# Exploring a nanobody interface with a YjcQ family protein

The starting design is a 112-residue nanobody that meets its target, a YjcQ family protein from Priestia, with all three CDR loops and some framework. Nothing here is measured in a lab: structures and effects alike are computed predictions.

Target: MNREKIRYSILKEIDNGNRPLHTEYEITQNEFCDIIQNFIDEGLLANAKVERMGSNKRVALIKGSRVTTEGKEYLSKNTAWSKAYSLAKEIRDWVK

Starting nanobody: EVQLVESGGGLVQAGGSLRLSCVASGITDGLLYMAWYRQPPGNERDWVATIDKVSTDYADSVKGRFTVSRDNAKNTLYLQMNSLEPEDTATYYCWDIYEDIWGQGTLVTVSS

In silico complex, binder last:
């Protein structure tokens, strides 16, 4: 499963008004948190946070988050993936 | 709007058991991603257990003694607490991670 395809799908789902869960991508919660934190650090996602859950676990809080102008440009600049993603019916079809 | 109400707390002797409940209202898609936390007196909230679509997970301090479960027909999250110790004394909170909503808490006191 390609991390860059997963990263694209997560941001695109949020932009579509959805709230993806790590289980939809068969990744760990910590891997999901890494991706969300990277979006925050890169300025692609606003009003989200990654917080500590216990000693070695984290959680990503994405309710009410939104993709920034920079995030929307990221999504549209990958024109091949923008087209292919719009044709995929399910996340698993995209990330396989 | 989602609201969470915990219940089932109380005073119990060490070695005893309690079952906590967390009833959700305003839920449309079921309890998708939930956690139990606890706040011992004078301390910060500590993670206890998490339940998502496929798995459960527990803090090391409660593993083997506590069991998280849910009943989506009743929109209720449970925490079964067995072999209670005085160190388990805390206010217990449920957290709907997906909705980012906390309950008001229920107090558990474990006497030696």
């Amino acid at each position: 499963m390609n991390r860059e395809k997963i990263r694209y799908s997560i941001l695109k789902e949020i932009d579509n008004g959805n709230r993806p869960l790590h289980t939809e991508y068969e990744i760990t919660q910590n891997e999901f948190c890494d991706i969300i934190q990277n979006f925050i650090d890169e300025g692609l996602l606003a009003n989200a946070k990654v917080e500590r859950m216990g000693s070695n676990k984290r959680v990503a809080l994405i309710k009410g988050s939104r993709v920034t102008t920079e995030g929307k440009e990221y999504l549209s600049k990958n024109t091949a993936w923008s087209k292919a993603y719009s044709l995929a019916k399910e996340i698993r079809d995209w990330v396989k | 709007e989602v609201q969470l109400v915990e219940s089932g707390g109380g005073l119990v002797q060490a070695g005893g058991s309690l079952r906590l409940s967390c009833v959700a209202s305003g839920i449309t898609d079921g309890l998708l991603y939930m956690a139990w936390y606890r706040q011992p007196p004078g301390n910060e909230r500590d993670w206890v257990a998490t339940i998502d679509k496929v798995s459960t997970d527990y803090a090391d301090s409660v593993k083997g003694r506590f069991t998280v479960s849910r009943d989506n027909a009743k929109n209720t999250l449970y925490l079964q607490m067995n072999s209670l110790e005085p160190e388990d004394t805390a206010t217990y909170y449920c957290w709907d991670i997906y909705e980012d909503i906390w309950g008001q808490g229920t107090l558990v006191t474990v006497s030696s």

Numbering runs sequentially along each chain, without an antibody scheme. CDR1 rests against target L21, H22 and Q29, while CDR2 reaches target H22 and K57. Framework W47 lies over target M53, G54 and K57. CDR3 covers target L21 and the strand residues V59 and L61, and forms salt bridges with target R19 and K63.

Each mutation is made in the nanobody and compared with the parent sequence, meaning the best design so far.

## I97W

Problem: I97 in CDR3 rests against target V59. Is I97W predicted to harm or help the complex?

Solution: Harm it, badly. The model can no longer place the nanobody with confidence. Tryptophan's broad ring may be too large for the space beside the target's strand.

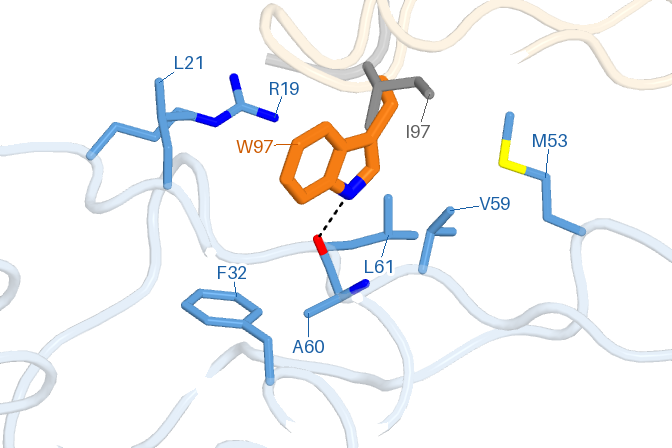
I97W near target V59, A60 and L61, with the old side chain gray, the new one orange and target residues blue. Only one of the repeated predictions is pictured each time, with dashes for its possible hydrogen bonds; a bond that most other predictions lack is treated as absent in the text.

## E99F

Problem: E99 in CDR3 forms salt bridges with target R19 and K63, plus a backbone hydrogen bond to the latter. Is E99F something I'd regret ordering?

Solution: Probably; predicted binding gets far worse, with no reliable pose. Phenylalanine cannot balance two positive charges, which likely explains the loss.

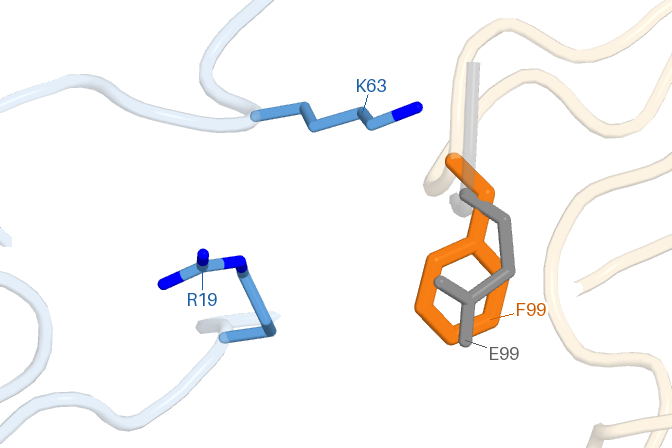
E99F with target R19 and K63.

## L32F

Problem: L32 in CDR1 leans on target L21. What is the predicted consequence of L32F for target engagement?

Solution: Probably much weaker engagement, as no convincing complex emerges. Both side chains are hydrophobic, so the trouble may be the size and rigidity of the ring.

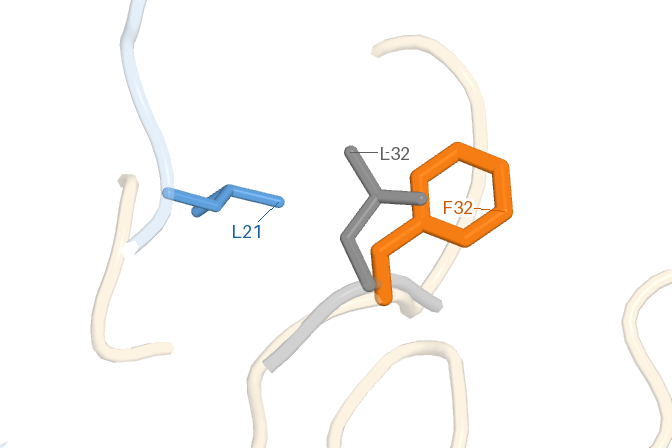
L32F beside target L21.

## D52Y

Problem: D52 in CDR2 hydrogen-bonds to H22 on a target helix. Does D52Y weaken or strengthen the modelled grip?

Solution: It weakens it greatly, leaving the docking uncertain. A short carboxylate suits a histidine partner, whereas tyrosine probably overshoots and crowds the site.

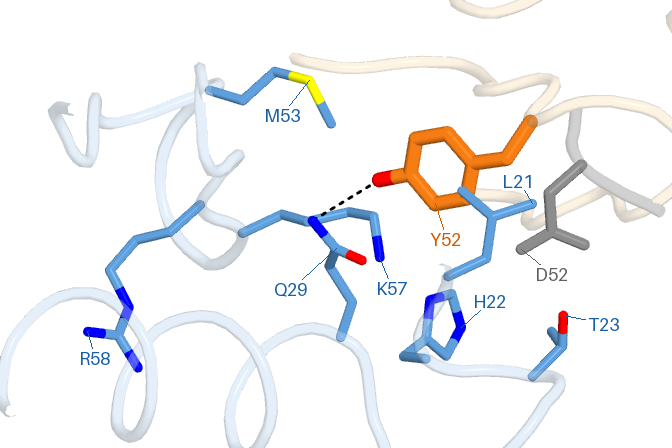
D52Y amid target residues including H22, T23 and Q29.

## Y33L

Problem: Y33 in CDR1 touches target H22 and Q29 and hydrogen-bonds to the glutamine. Suppose someone swapped in Y33L. Would that upgrade predicted binding?

Solution: No, it is more of a wash, and the parent sequence stays. Leucine only grazes target Q29. Nanobody T50 gains contact with target M53, while W47 loses target K57. The tyrosine's hydrogen bond appears dispensable.

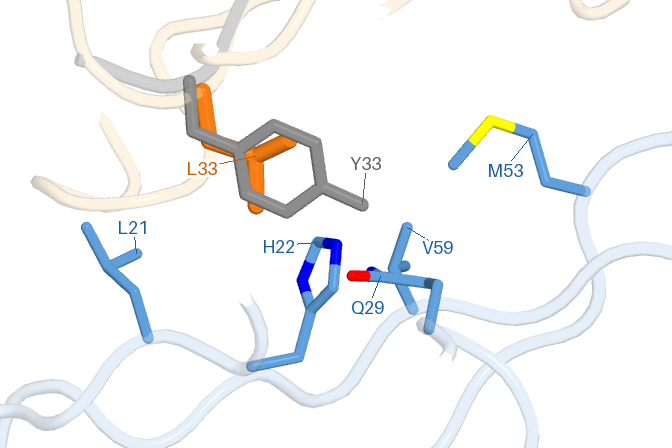
Y33L near target L21, H22 and Q29.

## T50Y

Problem: T50 in CDR2 just brushes target M53. Does T50Y damage the modelled interface?

Solution: No, it likely benefits binding, and T50Y enters the parent sequence. The ring lies against M53 and K57 of the target's strands, plausibly filling space that threonine leaves empty. Methionine and the carbon stem of lysine both make good surfaces for an aromatic ring.

Nanobody D57 now nestles against target K57, which W47 releases. Nanobody Y98 trades its backbone bond to target R19 for a hydrogen bond to the backbone of target N18, and also touches target I62.

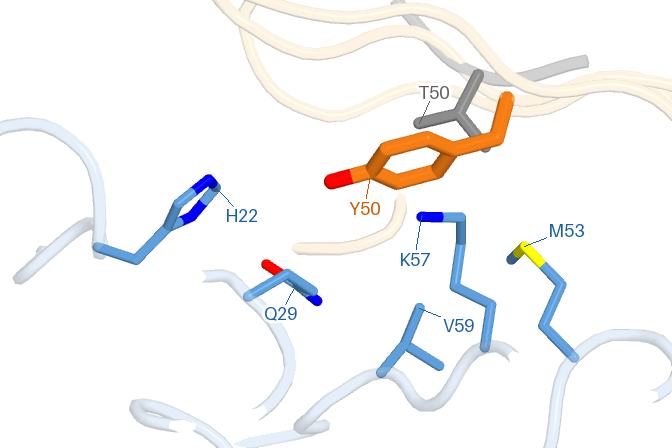
T50Y with target Q29, M53, K57 and V59.

## D96Y

Problem: D96 in CDR3 makes only glancing contact with target R19. Is D96Y expected to be harmful or helpful?

Solution: Very harmful, with no dependable binding mode. So faint a contact does not explain this. The aspartate may help shape CDR3 or offset nearby positive charge.

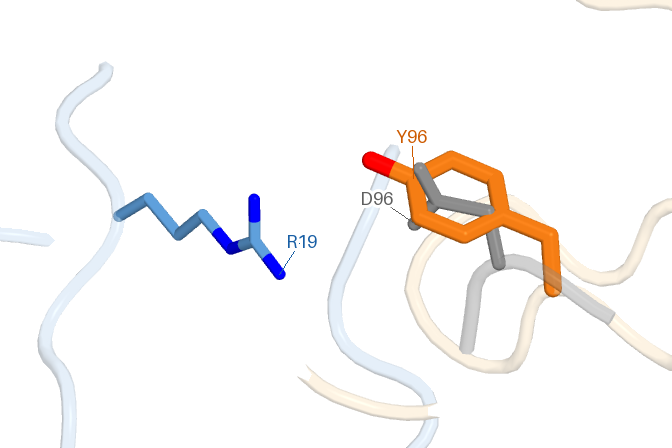
D96Y near target R19.

## D57L

Problem: Nanobody D57 in CDR2 lies against target K57 and forms a salt bridge with it. Would I regret ordering D57L?

Solution: Probably; predicted binding gets worse. Leucine keeps the contact but cannot pair with the charge. Nanobody D52 takes over the salt bridge and abandons target H22. Nanobody Y33 shifts its hydrogen bond from target Q29 to H22, and Y50 gains target V59. The rearrangement apparently fails to make up for the missing acid.

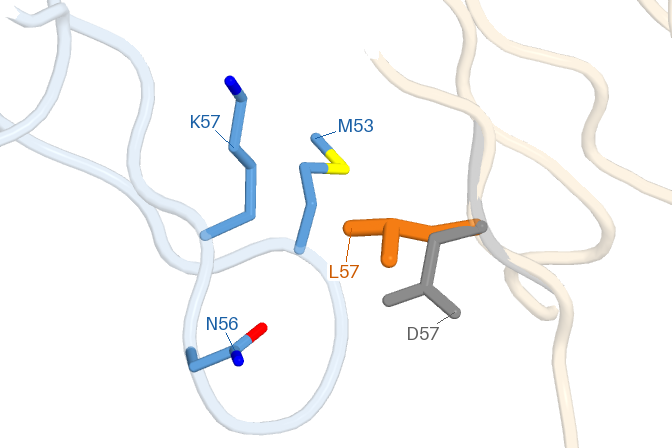
D57L near target M53, N56 and K57, with the old binder laid onto the new pose.

## D57K

Problem: D57K puts a lysine in place of that same aspartate, the partner of target K57. What does the model predict for engagement?

Solution: Much weaker engagement, without a trustworthy pose. Leucine only removes an attraction, while lysine probably adds repulsion, which would account for the steeper fall.

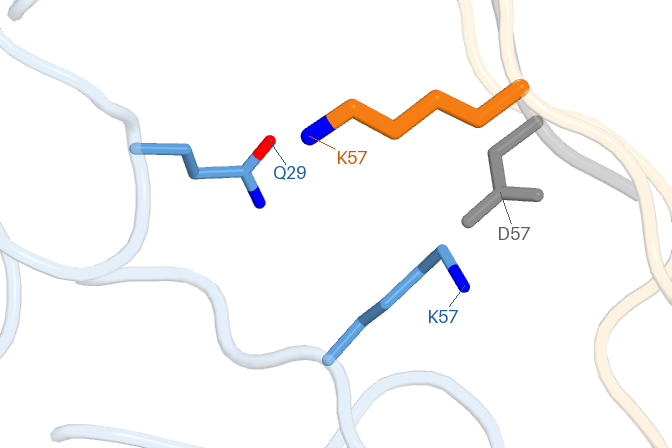
Nanobody D57K with target Q29 and K57.

## Y50E

Problem: Y50 in CDR2 covers target M53 and K57. Does Y50E weaken or strengthen the predicted grip?

Solution: It weakens it sharply, and the model finds no firm placement. Glutamate could in principle pair with the lysine, but it gives up the ring and likely pushes a charge against methionine.

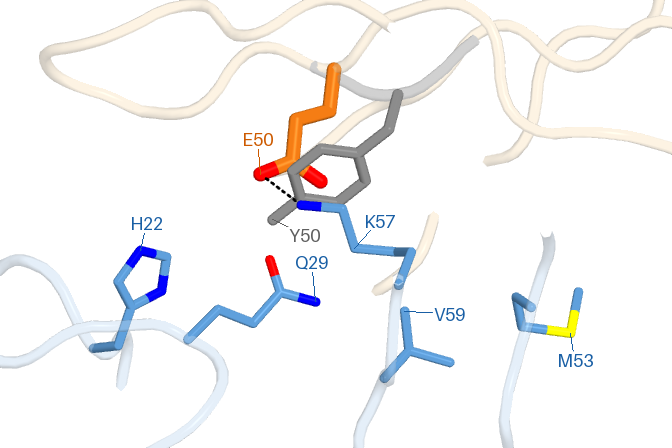
Y50E near target M53, K57 and V59.

## Y50S

Problem: Suppose Y50S replaces the ring over target M53 and K57 with a small polar side chain. Is that an upgrade in predicted binding?

Solution: No, a downgrade. Serine scarcely reaches target M53, and nanobody Y98 loses its bond to the target N18 backbone. A hydroxyl alone seems a poor substitute for the ring's surface.

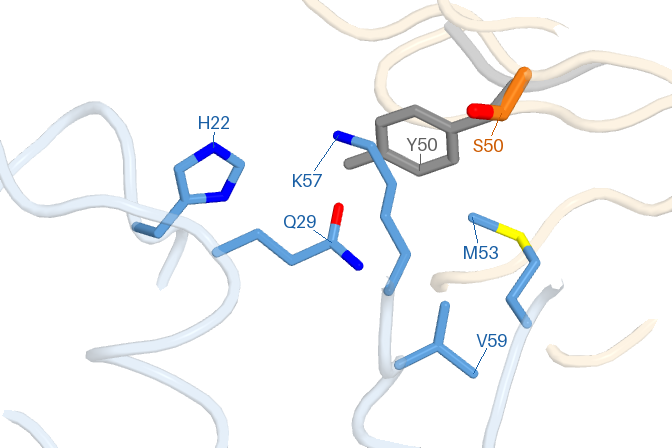
Y50S near target Q29, M53 and K57.

## V54R

Problem: V54 in CDR2 touches T23 on a target helix. Does V54R damage the computed interface?

Solution: No, it likely benefits binding, and the parent sequence becomes T50Y/V54R. Arginine keeps that contact and hydrogen-bonds to the backbone of target Y25 and I27, in a loop its long side chain can reach.

Nanobody Y50 gains a hydrogen bond to target Q29 as Y33 lets go of that residue, and Y98 returns from target N18 to its backbone bond with R19. The gain could come from these shifts as much as from arginine's own bonds.

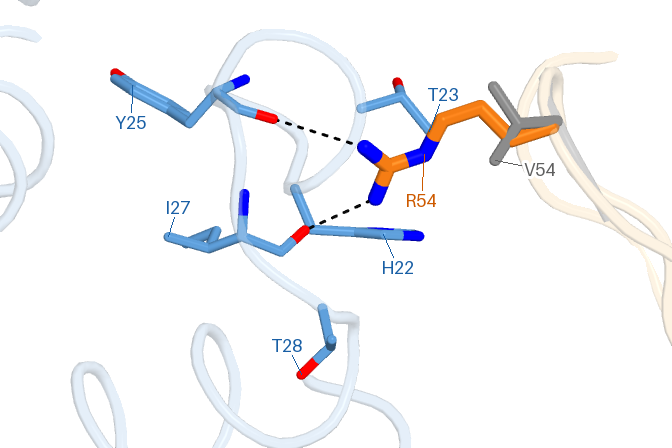
V54R with target T23, Y25 and I27.

## Y33L with T50Y/V54R

Problem: Y33 now touches target L21, H22 and V59 and hydrogen-bonds to the backbone of target A60. Is Y33L predicted to harm or help in this setting?

Solution: Help, making the parent sequence Y33L/T50Y/V54R. Leucine keeps only the contact with target L21, so added contacts cannot explain the gain. Perhaps a smaller side chain fits more easily now that nanobody Y50 occupies target Q29. A mutation that is neutral in one background can pay off in another.

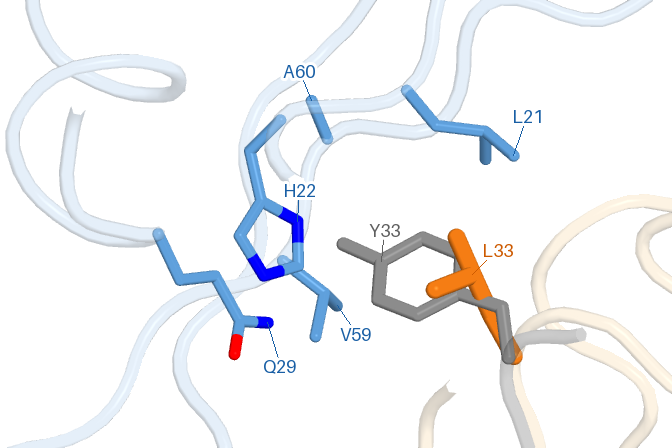
Y33L near target L21, H22, V59 and A60.

## Y98L

Problem: Y98 in CDR3 lies against target R19 and L21, with a backbone hydrogen bond to the arginine. Is Y98L an order I'd regret?

Solution: Probably; expected binding drops. Leucine holds target L21 but loses R19. Nanobody E99 also loses its backbone bond to target K63, and Y50 parts from target Q29. A flat ring likely suits the arginine better and helps seat the whole loop.

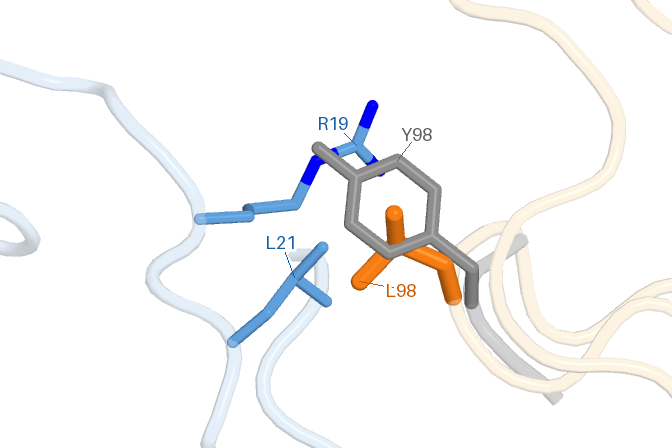
Y98L with target R19 and L21.

## K53Q

Problem: K53 in CDR2 rests on target T23. How is K53Q predicted to affect engagement?

Solution: Probably no real change, so lysine stays. Glutamine hydrogen-bonds to target T23, while nanobody L32 slips off target L21. The two changes may cancel, or both may be minor.

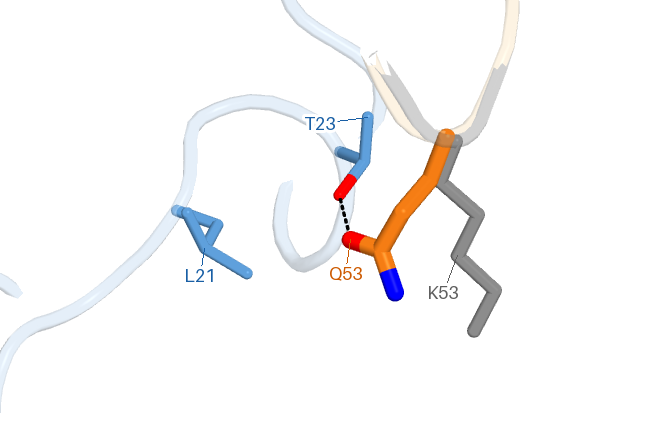
K53Q near target L21 and T23.

## R54V

Problem: R54 touches target T23 and bonds to the backbone of target Y25 and I27. Does reverting it with R54V weaken or strengthen the modelled grip?

Solution: Neither; it is essentially unchanged, and the parent sequence keeps arginine. Valine retains only the target T23 contact. With nanobody L33 in place, arginine's hydrogen bonds seem optional, so its earlier benefit may depend on the background.

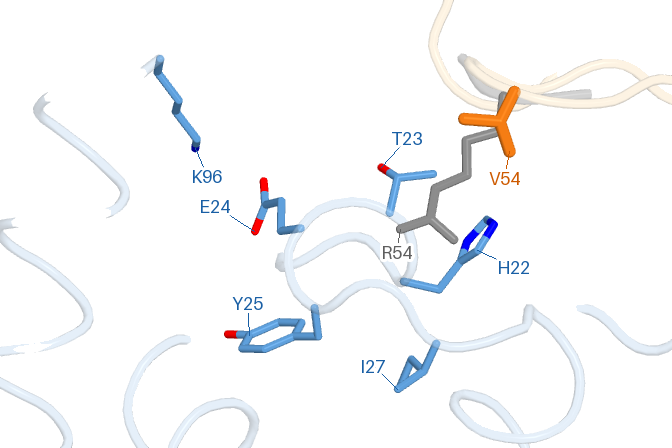
R54V with target T23, Y25 and I27.

## L32E

Problem: L32 sits against target L21. If someone swapped in L32E, would predicted binding get an upgrade?

Solution: No, a downgrade. Glutamate still touches the target leucine, but nanobody Y50 loses both its contact and its hydrogen bond with target Q29. A charge on this greasy spot may nudge the pose. Together with L32F, this suggests a preference for a medium-sized aliphatic residue.

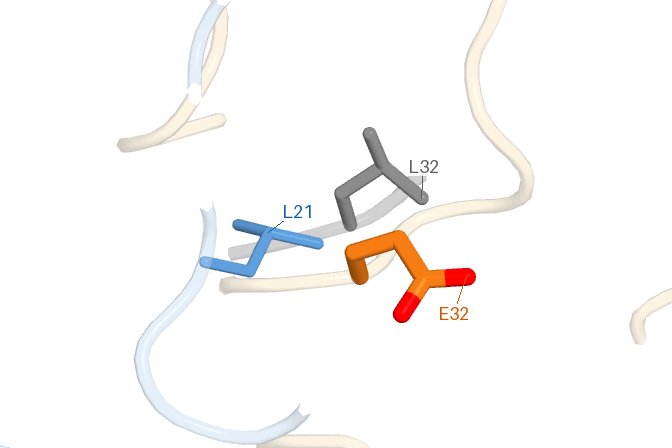
L32E beside target L21.

## Y50T

Problem: Y50 now spans target Q29, M53 and K57 and hydrogen-bonds to the glutamine. Does Y50T, which restores the original residue, damage the modelled interface?

Solution: Yes, binding likely suffers heavily, and no credible pose remains. Threonine is probably too short to span these residues. The starting design docks with threonine here, so the present combination seems to rely more on the ring.

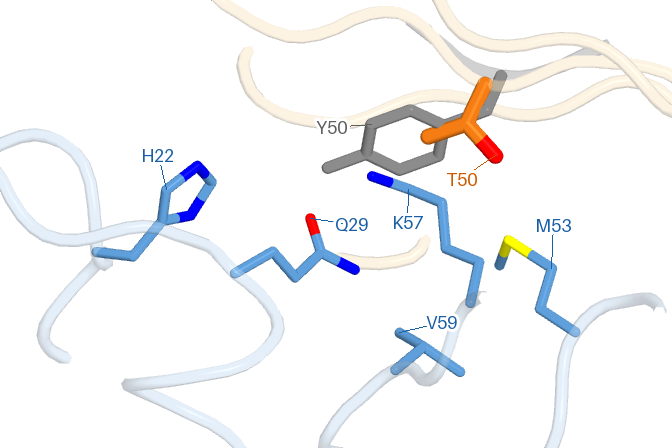
Y50T near target Q29, M53 and K57.

## Y50I

Problem: Y50I offers a branched hydrophobic side chain in place of the tyrosine on target Q29, M53 and K57. Is it predicted to be harmful or helpful?

Solution: Strongly harmful, with the nanobody's placement left unresolved. Hydrophobicity alone appears insufficient, since isoleucine lacks tyrosine's reach, flat face and hydroxyl.

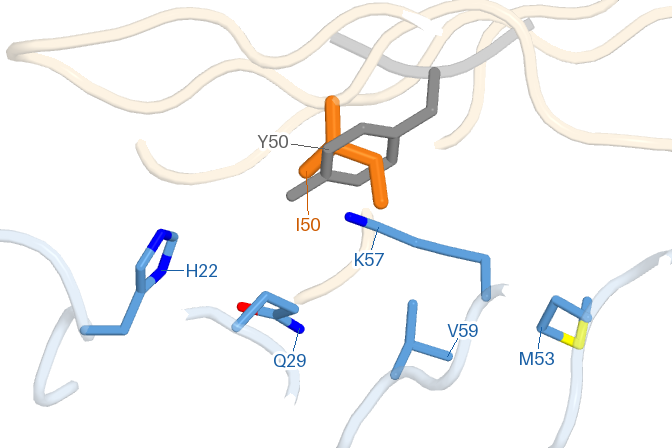
Y50I with target H22, Q29, M53, K57 and V59.

## The best design

The best design is Y33L/T50Y/V54R. Its predicted binding is far better than that of the starting design, and its interface is modelled with confidence.

Final nanobody: EVQLVESGGGLVQAGGSLRLSCVASGITDGLLLMAWYRQPPGNERDWVAYIDKRSTDYADSVKGRFTVSRDNAKNTLYLQMNSLEPEDTATYYCWDIYEDIWGQGTLVTVSS

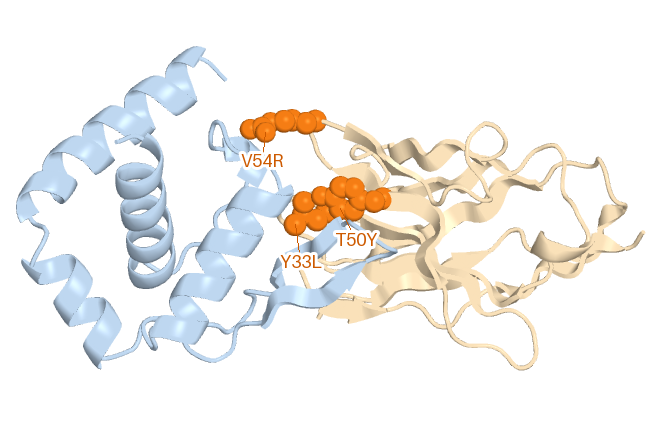
The final complex, with the target pale blue, the nanobody pale orange and side chains that differ from the start as orange spheres.

## What this target wants

The predictions favor tyrosine at nanobody position 50, spanning target Q29, M53 and K57, and every alternative tried does worse. They also favor Y98 against target R19 and L21. Nanobody Y37, W47 and W95 add aromatic cover over target M53, V59 and L61, though these three go untested.

The target's basic and polar residues appear to want acidic partners: nanobody D57 for target K57, E99 for R19 and K63, and D52 for H22. Nanobody D96 is worth keeping despite its slight contact.

Medium-sized aliphatic residues are favored around target L21 and V59, namely nanobody L32, I97 and, alongside Y50 and R54, L33. The positions facing target T23 are more forgiving, with lysine or glutamine at 53 and arginine or valine at 54 faring about equally in the final background.

The predictions argue against bulky rings at nanobody positions 32, 52, 96, 97 and 99, negative charge at 32 or 50, and a neutral or, worse, positive residue at 57.